# Editing an antibody Fv against an Algoriphagus cupin domain-containing protein

Target, a cupin domain-containing protein from Algoriphagus: MHLNSNFTENKPLQTKKLFSPTEGSVITIKLEANAEMKEHTTKTPALLLGIVGEVVFENEKGIKEIICQGDYIEIEPDVKHWLLAKTDSNLILIK

Starting Fv, with VH and VL each numbered sequentially: VH: EVQLVQSGAEVKKPGSSVKVSCKASGGDFSDYYINWVRQAPGQGLEWMGGIRVKYGTPNYAQKFQGRVTITADESTSTAYMELSSLRSEDTAVYFCAREDGPLILDFDIWGQGTMVTVSS VL: QSVLTQPPSASGTPGLRVTISCSGSSSNIGRYTVNWYQHLPGTAPKLLIHSNNKRPSGVPDRFSGSKSGTSASLAISGLQSEDEADYYCAALINSKADLVFGGGTKLTVL

Folding the sequences together gives this model.
């Protein structure tokens, strides 16, 4: 989902709460082209936000999403997921 | 070395279904993503969908959603594409292709193609 | 009609350079990387360029790719008679990993 998809009005300022973290951590992730974050689970919900590059998010429930600049996905707790970077990429993880 | 070998040519009637096989040799089939691409006579290439073999999770092109079923059988190292409710415009050569791991939807190994003819 | 627009034909002279364009939009080529495929009739397609400008092993360095904004280009230098083929660009069109090929360009070597 893209950040802009949260806003449908024609106003110069719009806000929407995107995510309520339970741990209060913000983590930067760097992946070089062809790099993988191997199969992993989290114990709490997390939000993954794309800053630069093209990264594939997949999980064991059949979700496949391409994360580029301004794209985000919520990571379901206790579900195996992994990342594959097609290009040099930067992401933010909020949990 | 990895090879993909497809099933032979088929002739089908409108309204029926076709199931094309794609047998892999070499490498570890469970690590493969197998995709299907077709080319109708005088037309360009058209992606239909693919499957991650390890999890059996297919992804379909929107145009074919509801008509195509892509599956994989690890015990025989074979992927399948089934297209239902066939029409004459489904006459095409159908290719399977391997997606090279981190090179998402980059098809590095191709099968030889399977001609499917739909006619009365 | 594909959302990725290629000229239907191109021609080039042996030994010289030819380029083939692929035009898209901010929702496809503007966001996602572009691949190029060579297709000789009667054979399977062959990957020439991935990730905009990278060559797979075994592809000669006379093939090169580039991307600028919402457009991509395949260049073939030192053109040879065996380069006569159909050429397709390909890119994702959304975050659901829907892939689209361009309409294709028939290259003639004169």
């Amino acid at each position: 989902m893209h950040l802009n998809s949260n806003f449908t009005e024609n106003k110069p300022l719009q806000t929407k709460k995107l995510f309520s973290p339970t741990e209060g951590s913000v983590i930067t992730i760097k992946l070089e082209a062809n790099a993988e974050m191997k199969e992993h689970t989290t114990k709490t919900p997390a939000l993954l936000l794309g800053i630069v590059g093209e990264v594939v998010f997949e999980n064991e429930k059949g979700i496949k999403e391409i994360i580029c600049q301004g794209d985000y996905i919520e990571i379901e707790p206790d579900v195996k997921h992994w990342l594959l970077a097609k290009t040099d990429s930067n992401l933010i993880l909020i949990k | 070395e990895v090879q993909l070998v497809q099933s032979g040519a088929e002739v089908k009637k409108p309204g029926s279904s076709v199931k094309v096989s794609c047998k892999a040799s070499g490498g570890d089939f469970s690590d493969y993503y197998i995709n299907w691409v077709r080319q109708a006579p005088g037309q360009g290439l058209e992606w239909m969908g693919g499957i991650r073999v390890k999890y059996g999770t297919p992804n379909y092109a929107q145009k074919f959603q509801g008509r195509v079923t892509i599956t994989a059988d690890e015990s025989t190292s074979t992927a399948y594409m089934e297209l239902s409710s066939l029409r004459s415009e489904d006459t095409a050569v159908y290719f399977c292709a391997r997606e090279d791991g981190p090179l998402i939807l980059d098809f590095d190994i191709w099968g030889q193609g399977t001609m499917v003819t739909v006619s009365s | 009609q594909s959302v990725l627009t290629q000229p239907p034909s191109a021609s080039g002279t042996p030994g010289l350079r030819v380029t083939i364009s692929c035009s898209g939009s901010s929702s496809n080529i503007g966001r996602y990387t572009v691949n190029w495929y060579q297709h000789l009739p009667g054979t399977a397609p062959k990957l020439l360029i991935h990730s905009n400008n990278k060559r797979p092993s075994g592809v000669p360095d006379r093939f090169s790719g580039s991307k600028s904004g919402t457009s991509a280009s395949l260049a073939i230098s030192g053109l040879q008679s065996e380069d006569e083929a159909d050429y397709y660009c390909a890119a994702l069109i959304n975050s659901k990993a829907d892939l689209v090929f361009g309409g294709g360009t028939k290259l003639t070597v004169l």

Nothing here is measured: the structures are computational predictions, and each outcome comes from scoring the modelled interface.

## 1. VH p.Leu103Asn

Q: What does a polar side chain in CDR-H3, VH p.Leu103Asn, do to the starting baseline?

A: The score is about unchanged, so the baseline stays. Leucine and asparagine both merely graze target Asn34, which probably leaves the change in polarity little to act on.

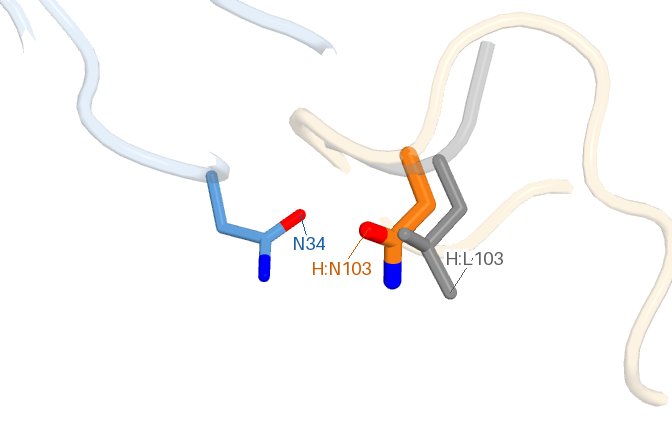
VH p.Leu103Asn beside target Asn34, with the old side chain in gray, the new one in orange and the target in blue. Dashes in these pictures mark polar contacts in a single prediction; a bond that most other predictions lack is treated as absent in the text.

## 2. VH p.Gly101Arg

Q: How does VH p.Gly101Arg, which adds a long, positive side chain to CDR-H3, fare?

A: This variant is superior by the score and becomes the baseline. Glycine has no side chain and only brushes target Leu84, whereas arginine reaches target Glu36 and forms a salt bridge. That new pairing of opposite charges is the likely source of the gain.

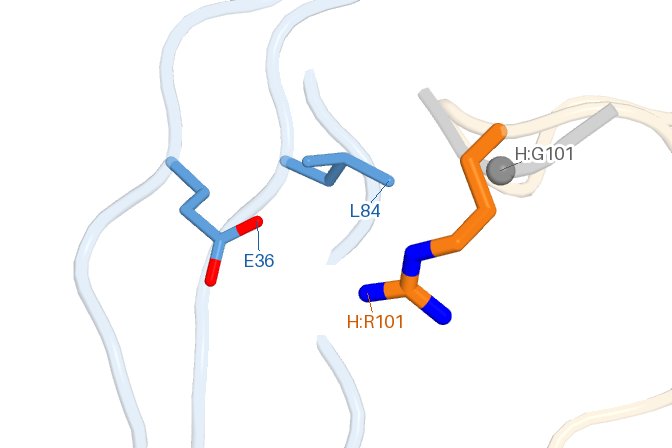
VH p.Gly101Arg with target Glu36 and Leu84.

## 3. VH p.Tyr33Lys

Q: What happens when VH p.Tyr33Lys puts a positive charge in CDR-H1?

A: The result is inferior by the score, and tyrosine stays. Tyrosine rests against target Glu58 and hydrogen-bonds to it. Lysine makes a salt bridge with that glutamate, but also comes close to target Lys64. Repulsion between the lysines, together with the loss of the ring, may outweigh the new bridge.

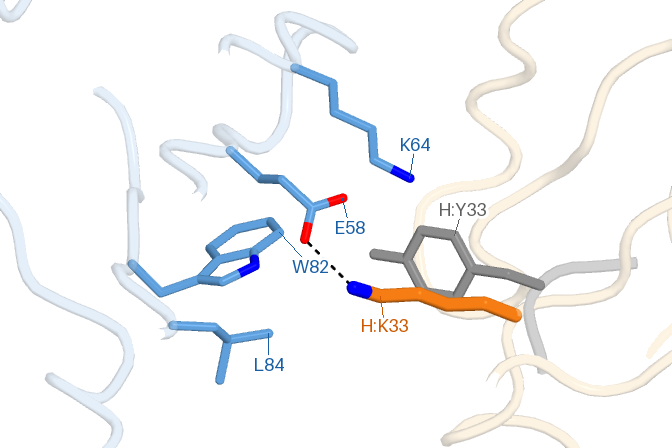
VH p.Tyr33Lys among target Glu58, Lys64, Trp82 and Leu84.

## 4. VH p.Ile104Pro

Q: How does the design respond to proline in CDR-H3, VH p.Ile104Pro?

A: By the score it is superior, and the edit joins the baseline. Proline keeps isoleucine's contacts with target Val56 and Lys86, including the backbone hydrogen bond to Lys86, and also settles against target Leu84. The extra nonpolar contact may help, as may the ring's restriction of the loop backbone.

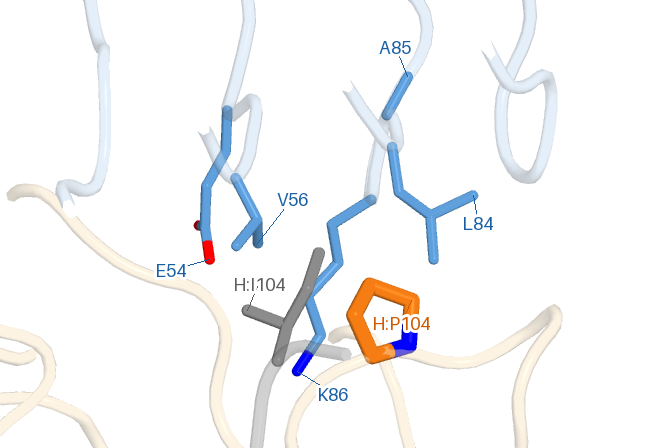
VH p.Ile104Pro with target Val56, Leu84 and Lys86.

## 5. VH p.Arg52Tyr

Q: What comes of exchanging a charge for an aromatic ring in CDR-H2, VH p.Arg52Tyr?

A: The variant scores about level with the baseline and is not kept. Either side chain lies against target Trp82, so tyrosine appears to fill a similar role to arginine. Elsewhere, VL Thr33 gains a hydrogen bond to target Glu54, with no evident net benefit.

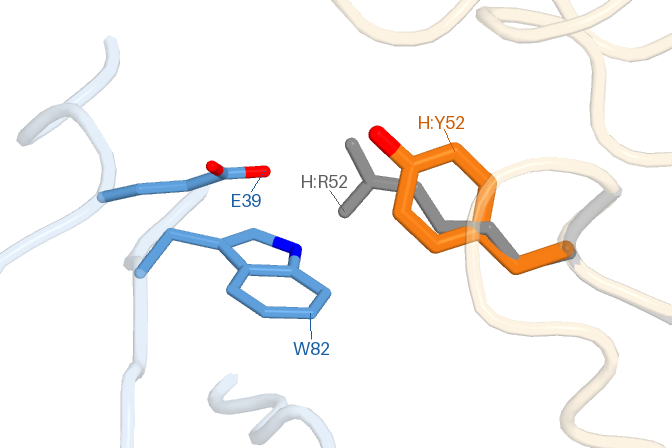
VH p.Arg52Tyr near target Glu39 and Trp82.

## 6. VH p.Tyr55Glu

Q: Where does an acidic edit in CDR-H2, VH p.Tyr55Glu, leave the design?

A: It is inferior to the baseline by the score and is set aside. Tyrosine hydrogen-bonds to target Glu39 and lies against target Glu60 and Trp82. Glutamate retains only the Trp82 contact and brings a negative charge near Glu39, probably turning an attraction into a repulsion.

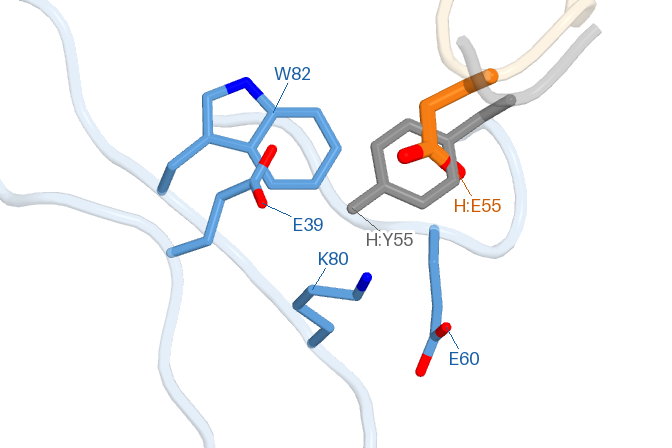
VH p.Tyr55Glu with target Glu39, Glu60, Lys80 and Trp82.

## 7. VH p.Pro102Ser

Q: What follows from VH p.Pro102Ser, which replaces a CDR-H3 proline with a small polar residue?

A: Serine proves superior by the score and is carried forward. Both residues only skim target Asn34, so the contact changes lie elsewhere. VH Arg101 gains a salt bridge with target Glu39 and packing against target Trp82. VH Tyr33 gives up its hydrogen bond and packing with target Glu58 to lean on target Lys64, and VH Pro104 loses target Val56. Plausibly, a more flexible backbone lets the neighbouring arginine find a better position.

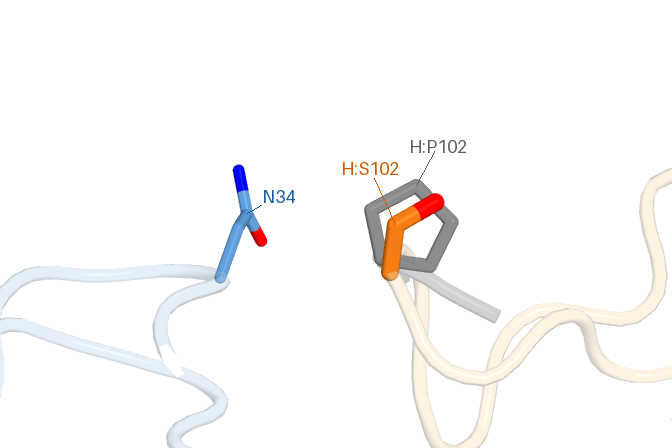
VH p.Pro102Ser next to target Asn34.

## 8. VL p.His50Glu

Q: What is the effect of an acidic framework edit, VL p.His50Glu?

A: There is little to separate it from the baseline by the score, and histidine remains. Histidine has only marginal contact with target Lys86, while glutamate forms a salt bridge to it, and VH Leu105 now meets that lysine too. Since VH Asp106 already pairs with Lys86, another acid may add little.

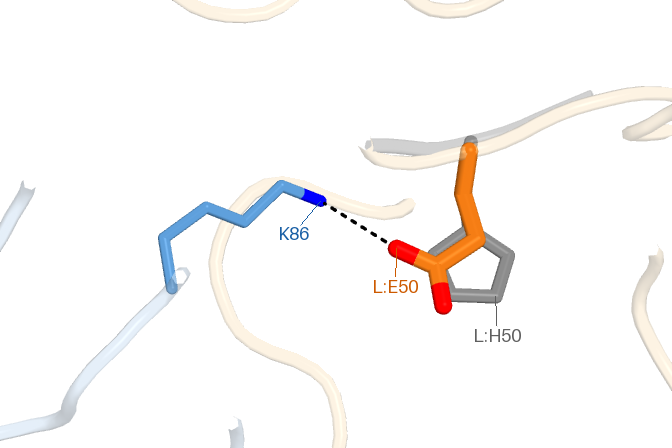
VL p.His50Glu beside target Lys86.

## 9. VH p.Leu103Asn

Q: How does VH p.Leu103Asn fare now that CDR-H3 carries Arg101, Ser102 and Pro104?

A: Again the score is essentially the same, and leucine is retained. Even with its neighbours changed, neither residue does more than brush target Asn34. This side chain seems peripheral in both versions of the loop.

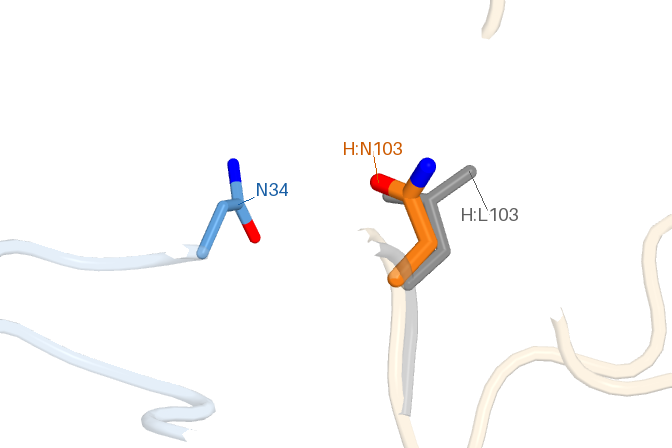
VH p.Leu103Asn with target Asn34.

## 10. VH p.Tyr55Val

Q: What does a smaller, nonpolar residue in CDR-H2, VH p.Tyr55Val, change?

A: The variant roughly ties with the baseline, which stays in place. Valine loses the hydrogen bond to target Glu39 but still fits against target Glu60 and Trp82, and VH Lys54 gains contact with that tryptophan. The hydrogen bond therefore looks dispensable when the packing survives and no acid is introduced.

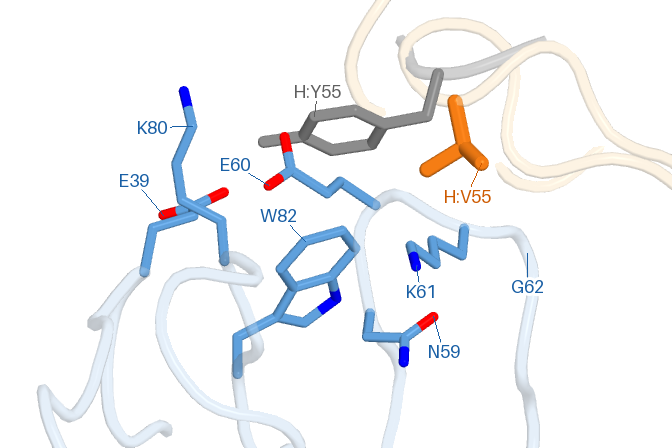
VH p.Tyr55Val among target Glu39, Glu60 and Trp82.

## 11. VH p.Tyr55Asp

Q: And what of a short acid at the same position, VH p.Tyr55Asp?

A: By the score, aspartate is inferior, so it is dropped. It trades tyrosine's contacts with target Glu39, Glu60 and Trp82 for a hydrogen bond to the backbone of target Gly62.

The wider interface shifts too. VH Tyr33 returns to target Glu58 and VH Arg52 hydrogen-bonds to the backbone of target Asn59, while VH Arg101, VL Arg31 and VL Ala97 lose packing against target Leu84, Cys68 and Lys64, respectively. Taken with glutamate and valine, this suggests that the acidic patch suits an uncharged residue that preserves the packing.

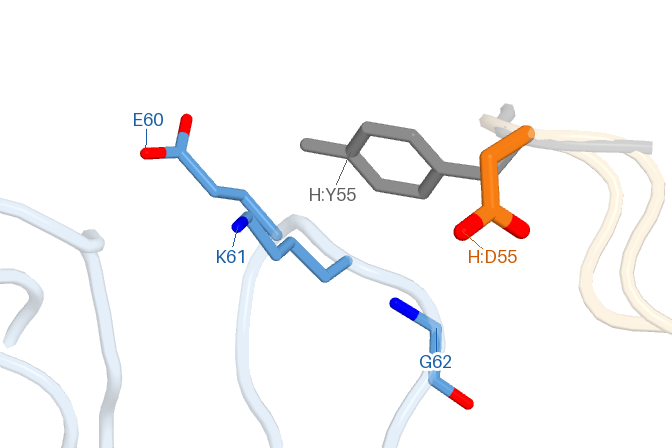
VH p.Tyr55Asp with target Glu60, Lys61 and Gly62, the old binder laid onto the new pose.

## 12. VH p.Arg101Ser

Q: What happens when VH p.Arg101Ser makes this CDR-H3 side chain short and neutral?

A: The edit gives an inferior design by the score, and arginine stays. Arginine bridges to target Glu36 and Glu39 and lies along target Trp82 and Leu84, whereas serine scarcely reaches Glu36 and Leu84. As with the original glycine, the comparison points to the value of length and positive charge.

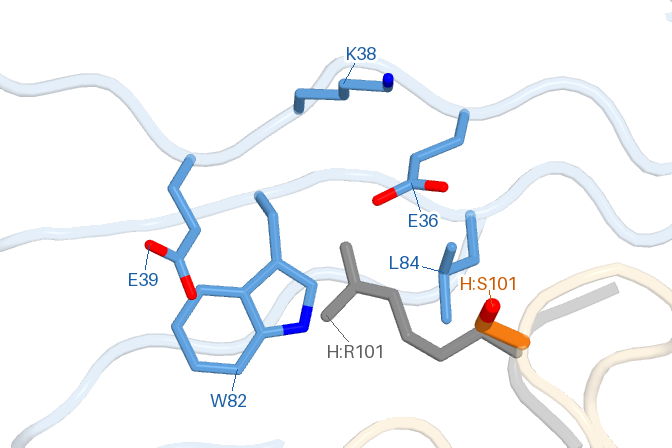
VH p.Arg101Ser with target Glu36, Glu39, Trp82 and Leu84.

## 13. VL p.Thr33Trp

Q: How does a large aromatic residue in CDR-L1, VL p.Thr33Trp, compare with the baseline?

A: It comes out inferior by the score and is not adopted. Threonine hydrogen-bonds to target Glu54 through both backbone and side chain. Tryptophan replaces those bonds with packing against target Glu54, Ile66 and Lys86.

VH Pro104 regains target Val56 and VH Leu105 exchanges that valine for target Lys64. Meanwhile, VH Tyr55 loses its bond to target Glu39, and VH Arg101 leaves target Leu84. The added bulk apparently fails to repay the lost hydrogen bonds.

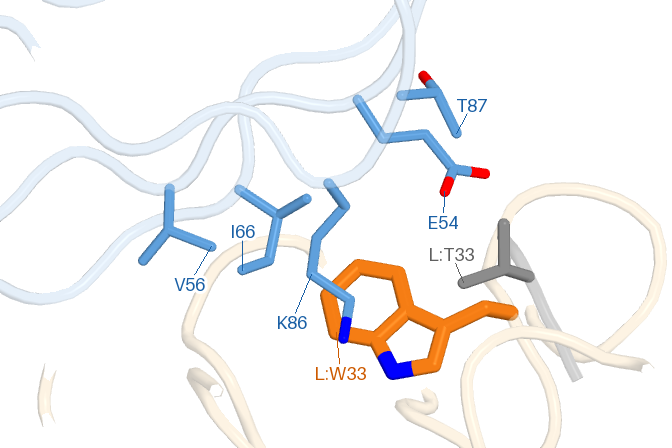
VL p.Thr33Trp among target Glu54, Ile66 and Lys86.

## 14. VH p.Leu105Phe

Q: What results from enlarging a hydrophobic CDR-H3 residue with VH p.Leu105Phe?

A: The variant is far inferior by the score, and leucine remains. Phenylalanine keeps leucine's contacts with target Val56 and Ile66 and adds target Lys64. VH Tyr33 switches from that lysine to target Glu58, VH Pro104 regains target Val56, and VL Arg31 loses target Cys68. These contacts do not explain so large a drop, though the rigid ring may fit the space poorly.

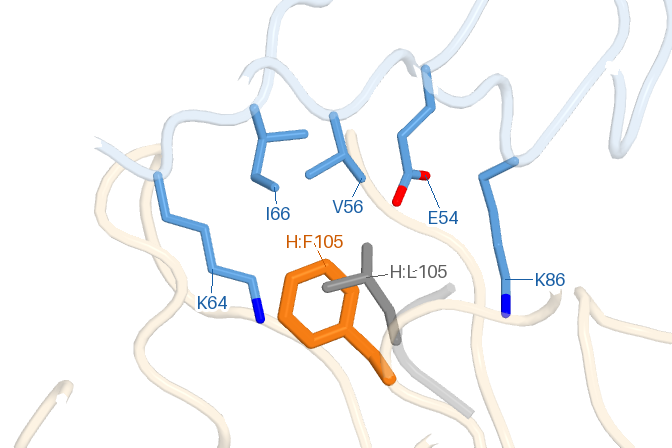
VH p.Leu105Phe with target Val56, Lys64 and Ile66.

## 15. VH p.Asp106Phe

Q: How does swapping a CDR-H3 acid for an aromatic ring, VH p.Asp106Phe, turn out?

A: By the score it is inferior by a wide margin, so the baseline stands. Aspartate forms a salt bridge with target Lys86, while phenylalanine finds no lasting target contact. VH Arg101 also loses its bridge to target Glu39 and its packing against target Trp82. VH Tyr33 moves from target Lys64 to Glu58, and VH Pro104 regains target Val56. The aspartate may both pair with the lysine and help position the loop.

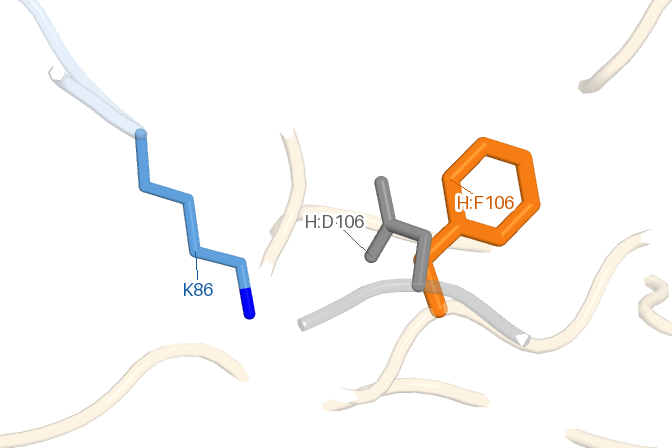
VH p.Asp106Phe beside target Lys86.

## 16. VH p.Glu99Asp

Q: What does shortening a CDR-H3 acid, VH p.Glu99Asp, do?

A: The score hardly moves, and glutamate is kept. Its salt bridge with target Lys64 disappears, as aspartate makes no consistent target contact. VH Leu105 also gains target Lys86 and loses target Ile66. This particular bridge appears to contribute little overall.

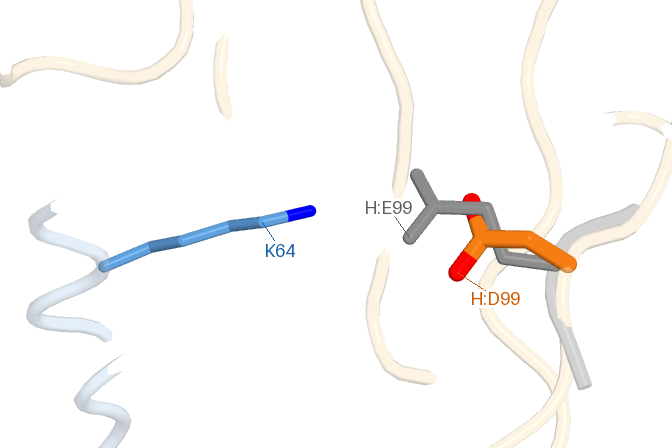
VH p.Glu99Asp near target Lys64.

## The resulting design

The best design carries VH p.Gly101Arg + p.Ile104Pro + p.Pro102Ser, all in CDR-H3. It is far superior to the start by the score, and its interface is predicted with confidence.

Its sequence: VH: EVQLVQSGAEVKKPGSSVKVSCKASGGDFSDYYINWVRQAPGQGLEWMGGIRVKYGTPNYAQKFQGRVTITADESTSTAYMELSSLRSEDTAVYFCAREDRSLPLDFDIWGQGTMVTVSS VL: QSVLTQPPSASGTPGLRVTISCSGSSSNIGRYTVNWYQHLPGTAPKLLIHSNNKRPSGVPDRFSGSKSGTSASLAISGLQSEDEADYYCAALINSKADLVFGGGTKLTVL

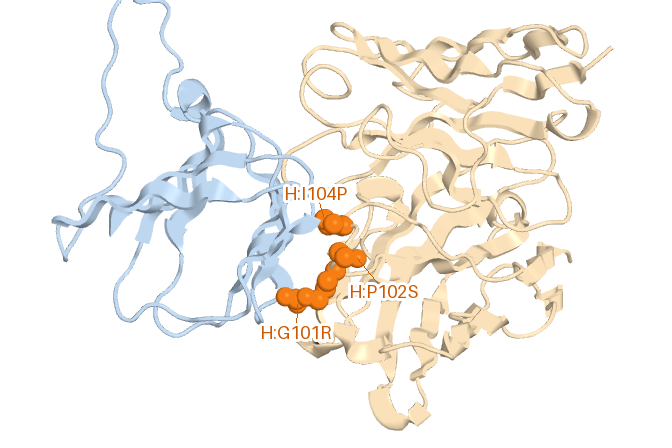
The whole final complex, with the target in pale blue, the binder in pale orange and the side chains that differ from the start as orange spheres.

## What this target wants from a binder

The predictions favor a long, positive side chain at VH 101, reaching target Glu36 and Glu39, and aspartate at VH 106 facing target Lys86. Between them, they favor serine over proline at VH 102, proline at VH 104 against target Leu84 and Lys86, and leucine at VH 105 against target Val56 and Ile66.

Around this loop, they favor tyrosine over lysine at VH 33, uncharged tyrosine or valine at VH 55, and hydrogen-bonding threonine at VL 33. VL Arg31, Tyr32, Leu92, Ser95 and Ala97 also support the modelled interface around target Ile66 and Cys68, though no variant tests them.

The changes to avoid are acids at VH 55, lysine at VH 33 near target Lys64, a short side chain at VH 101, and bulky aromatics at VL 33, VH 105 or VH 106. A new salt bridge alone does not ensure better predicted binding, so weigh each added charge against all of its neighbours.